User: The target is the toxin HicA from Eubacteriales, possibly just one domain of it: MSTFIKFLLRLCRGPISNDISFDDMSRFLKSIGCSMRKKSGGSHRHFKHPDYEKTITLMENTAIRRYQINDVRELLEHLDMCPEEEE
The starting design is a 94-residue minibinder: KKKKFKDKFRLMARALMRELSPEQAKEANKYFTSYLKTIEEFEEEEEEIDEEEMEEILEFFFKRFAKRIAKLLGGGDFKHFLKLFKKLLKKMKK
Where do they meet?

Expert: The binder's second and third helices cover a hydrophobic patch that includes the target's F4, I5, L8, I32 and M81. On one side lie the target's first residues, M1 and S2, and on the other an acidic loop carrying D80 and E84. Everything said here about structure and binding comes from computed predictions, with nothing measured. Each variant is compared with the parent, the best design up to that point.

User: Should I prioritize Y31→Q when choosing which binders to make?

Expert: No, predicted binding falls. In the binder's second helix, Y31 rests against the target's L79 and D80. Glutamine hydrogen-bonds to D80 but gives up that packing, and the binder's R68 loses its salt bridge to D80. The ring may both cover this spot and help position its neighbors.

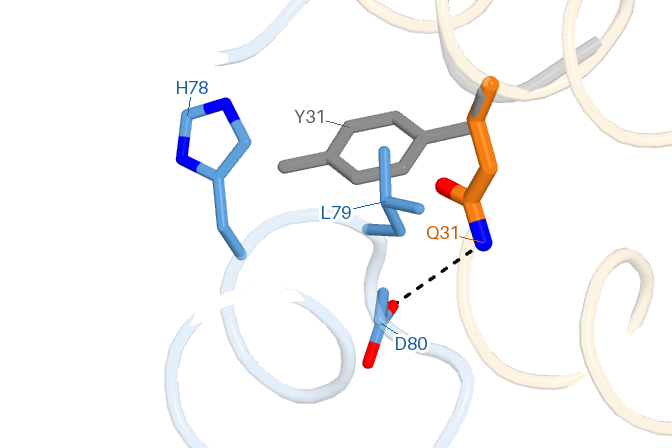
Y31→Q near the target's H78, L79 and D80, with the old side chain gray, the new one orange and target residues blue. The close-ups each come from a single predicted structure, whose polar contacts are dashed; the text follows the consensus of the predictions, so the two can differ.

User: What does E56→H do to binding?

Expert: Decline, and a large one, in the prediction. E56, in the third helix, touches the target's M1 and hydrogen-bonds to the backbone of S2. The histidine variant has no reliable placement on the target, so its contacts cannot tell us why.

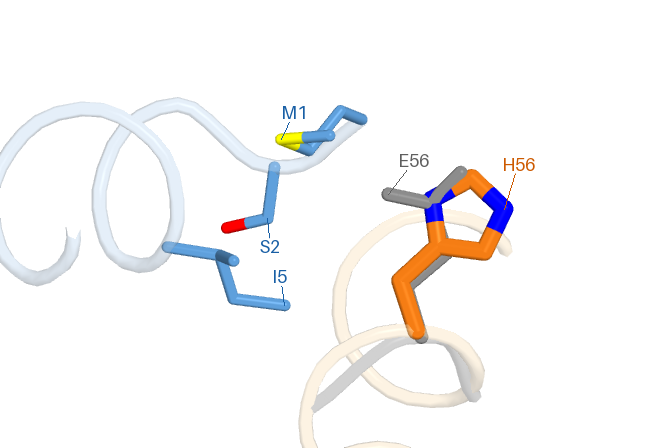
E56→H beside the target's M1, S2 and I5.

User: Could E56→K strengthen binding?

Expert: No, on this parent it is predicted to weaken binding sharply. Lysine lies against the target's S2, without glutamate's M1 contact or backbone hydrogen bond. Those losses alone may not account for so large a drop.

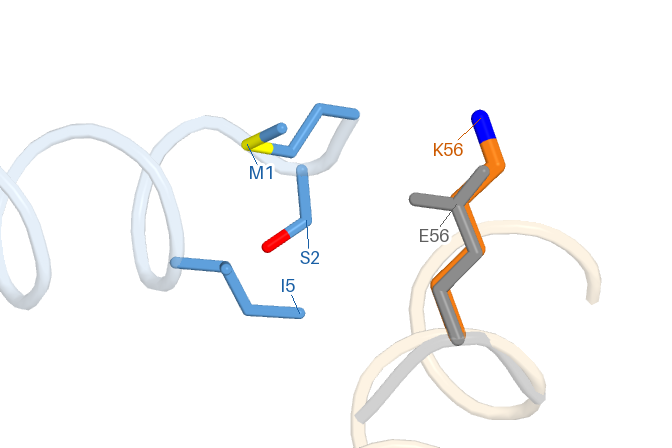
E56→K with the target's M1, S2 and I5.

User: Is R64→E expected to increase affinity?

Expert: No, a large decrease is expected. From the third helix, R64 forms a salt bridge with the target's D80, hydrogen-bonds to the backbone of D80 and C82, and leans on P83. The variant's pose is too uncertain to read, but glutamate cannot donate those hydrogen bonds and would probably be repelled by the acidic loop.

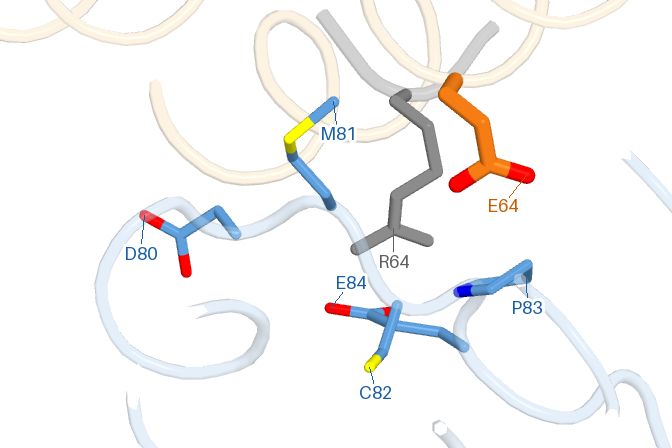
R64→E by the target's loop from D80 to E84.

User: Does T38→A deserve priority?

Expert: No, predicted binding falls steeply. T38, in the second helix, sits against the target's I32, and with alanine no dependable pose emerges. The smaller side chain may leave a gap at the hydrophobic patch.

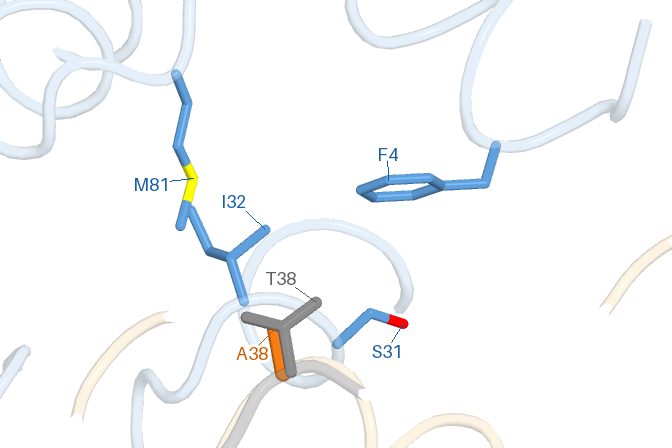
T38→A among the target's F4, S31, I32 and M81.

User: How would you sum up F42→H?

Expert: A predicted improvement, so this variant becomes the parent. Histidine keeps a flat ring in the second helix and touches the target's F4 and S31, just as phenylalanine does. The gains are nearby, where the binder's T38 now reaches F4 and its E41 meets S31. A smaller, more polar ring may let this helix settle more snugly.

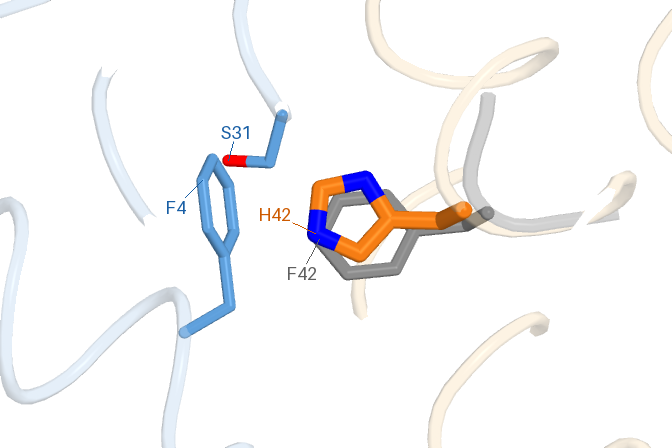
F42→H next to the target's F4 and S31.

User: Could Y31→T boost binding?

Expert: No, the prediction is weaker binding. Threonine makes no lasting contact in place of tyrosine's packing on the target's L79 and D80. The binder's R64 picks up M81 but leaves P83, its Y35 loses a hydrogen bond to the L79 backbone, and its R68 loses the D80 salt bridge. As with glutamine, removing the ring seems to unsettle the surrounding contacts.

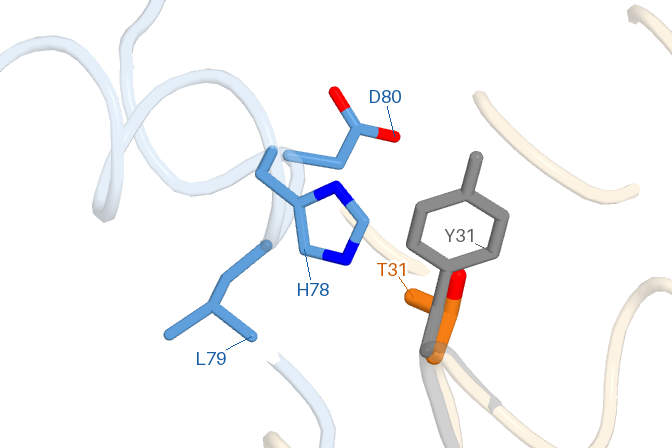
Y31→T near the target's H78, L79 and D80.

User: Is higher affinity expected from K67→M?

Expert: No, a decrease is expected. In this parent, K67 of the third helix only grazes the target's E84, and methionine finds no stable partner. So faint a contact explains little, though a positive charge may attract the acidic loop even from a distance.

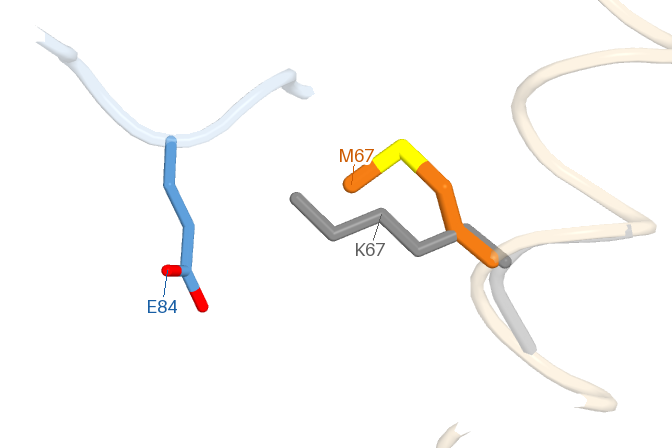
K67→M and the target's E84.

User: Should E53→L be high on my list?

Expert: No, computed binding drops a long way. E53, in the third helix, both touches and hydrogen-bonds to the target's S2. Leucine keeps the touch but cannot make the bond, which suggests this spot needs a polar partner.

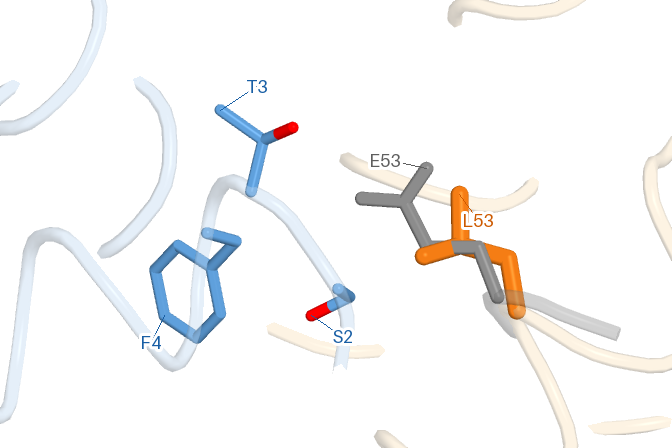
E53→L beside the target's S2, T3 and F4.

User: What is the short verdict on R68→D?

Expert: A large predicted decline. R68, in the third helix, makes a salt bridge with the target's D80. The variant yields no trustworthy pose, but swapping that attraction for two facing negative charges is a plausible cause.

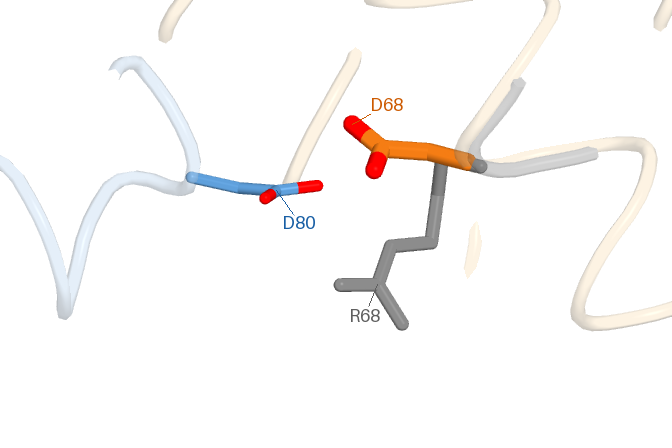
R68→D near the target's D80, with the variant laid onto the parent's pose.

User: Could R68→N tighten binding?

Expert: No, it is predicted to loosen it, though less severely than aspartate. Asparagine hydrogen-bonds to the target's D80, but a neutral amide apparently cannot make up for arginine's salt bridge.

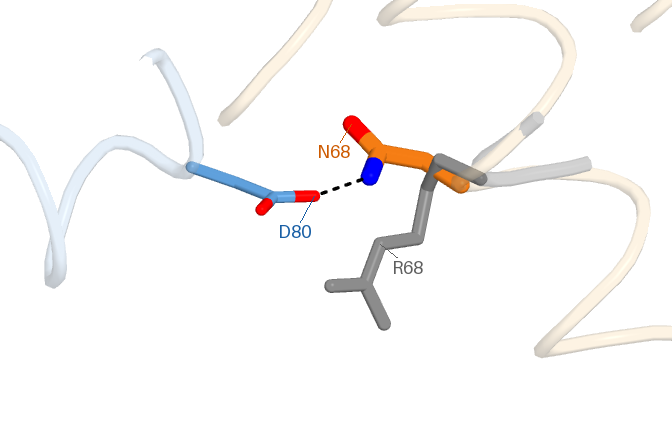
R68→N facing the target's D80.

User: Is E56→M expected to raise affinity?

Expert: No, little change is expected, and the parent stays. Methionine lies along the target's M1 and S2 without glutamate's hydrogen bond to the S2 backbone. Meanwhile the binder's E53 gains a hydrogen bond to the backbone of F4, which may compensate.

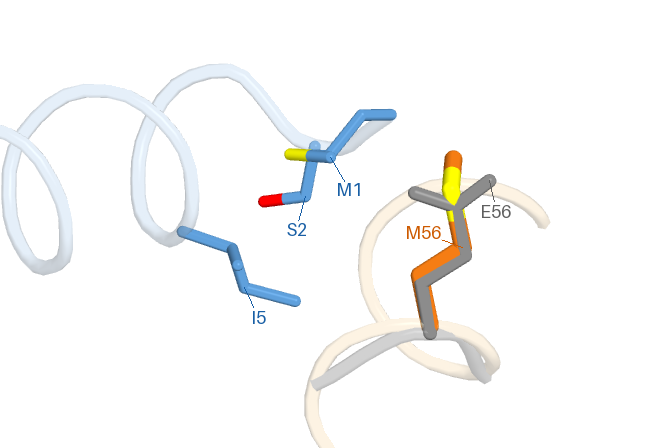
E56→M with the target's M1, S2 and I5.

User: Should I favor R68→Y?

Expert: No, predicted binding falls. Tyrosine scarcely reaches the target's D80, and the salt bridge is gone. Across these replacements charge seems to be what counts, with positive best, neutral worse and negative worst.

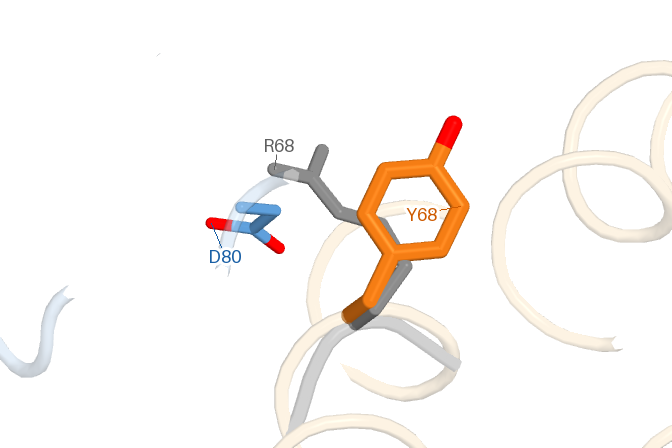
R68→Y near the target's D80.

User: What comes of R64→K?

Expert: Decline, as modelled. Lysine keeps the salt bridge and backbone hydrogen bond to the target's D80, adds a bond to the C82 backbone, and packs against D80 and M81. However, it leaves P83, and the binder's Y35 loses its bond to the L79 backbone. The drop is milder than with glutamate, so charge probably helps, while arginine's broad, flat end may fit the loop better.

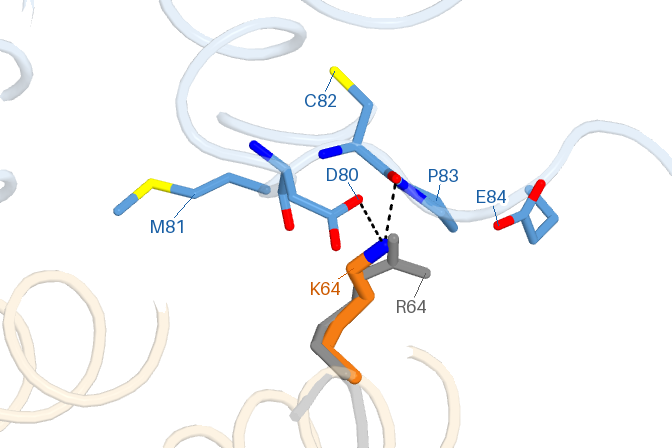
R64→K by the target's loop from D80 to E84.

User: Could E56→K boost binding now that the parent carries H42?

Expert: No, predicted binding stays about level, so the edit is not kept. Lysine again touches only the target's S2. This time the binder's E53 gains hydrogen bonds to the backbone of T3 and F4, and its R64 meets M81, while its Y35 loses the bond to L79. The gains may offset the losses. An edit that is very costly on the starting design can thus be tolerated on a slightly different parent.

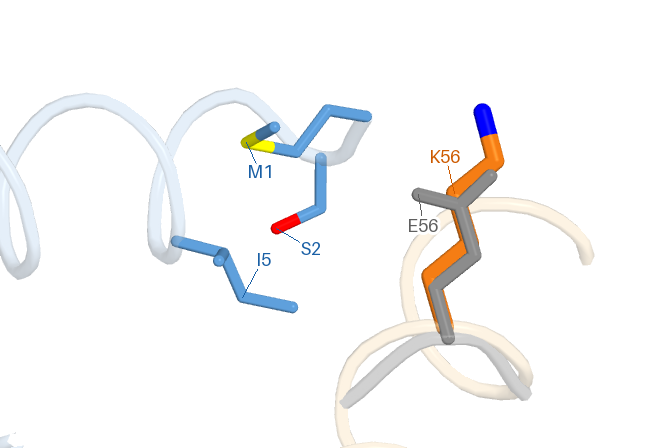
E56→K on the H42 parent, with the target's M1, S2 and I5.

User: Is E41→I expected to increase affinity?

Expert: Yes, an increase is expected, and this variant becomes the parent. Position 41, in the second helix, rests on the target's S31 with either side chain, so the contacts do not explain the gain. Isoleucine may offer a better nonpolar surface and avoid the cost of partly burying a charge that has no partner.

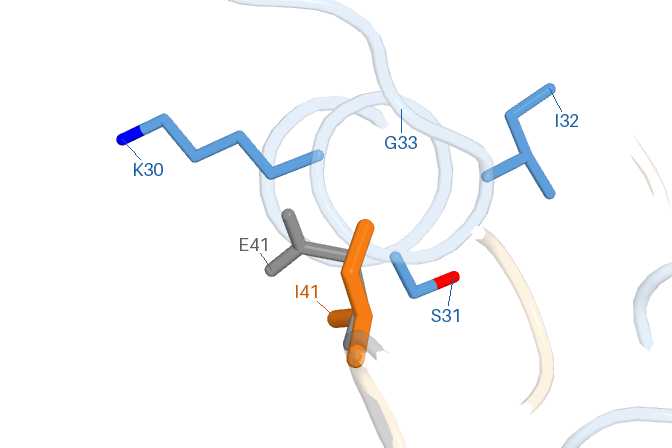
E41→I beside the target's K30, S31, I32 and G33.

User: Which design comes out best overall?

Expert: The one carrying F42→H and E41→I. It is predicted to bind far better than the starting design, with a confidently modelled interface: KKKKFKDKFRLMARALMRELSPEQAKEANKYFTSYLKTIEIHEEEEEEIDEEEMEEILEFFFKRFAKRIAKLLGGGDFKHFLKLFKKLLKKMKK

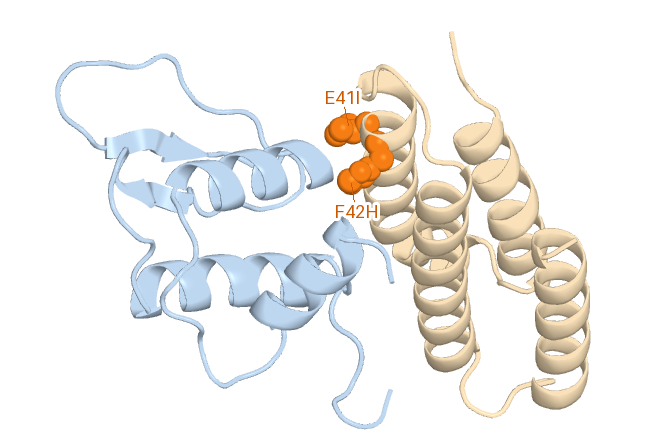
The final complex, with the target pale blue, the binder pale orange and the side chains that differ from the start as orange spheres.

User: What does this target want from a binder?

Expert: At the acidic loop, the predictions favor positive charge, with arginine at binder positions 64 and 68 for the target's D80, and lysine at 67. In the final design, R64 and K67 also pair with the target's E87, and K71 with E84. Acidic residues at 64 or 68 are especially costly, and even lysine at 64 falls short.

Along the second helix, they favor tyrosine at 31 against the target's L79 and D80, threonine over alanine at 38, isoleucine at 41 on S31, and histidine at 42 on F4 and S31. The binder's I57, F60 and F61 cover the hydrophobic patch, and its Y35 bonds to the target's backbone at L79 and D80. No variant changes these or K71, so their importance is inferred from contacts alone.

Near the target's S2, the predictions favor a hydrogen-bonding glutamate at binder position 53. Position 56 accepts methionine or lysine once H42 is present, but glutamate is the safer choice. The things to avoid are negative charge facing the acidic loop, smaller side chains at 31 and 38, and trading the hydrogen bond at 53 for hydrophobic contact alone.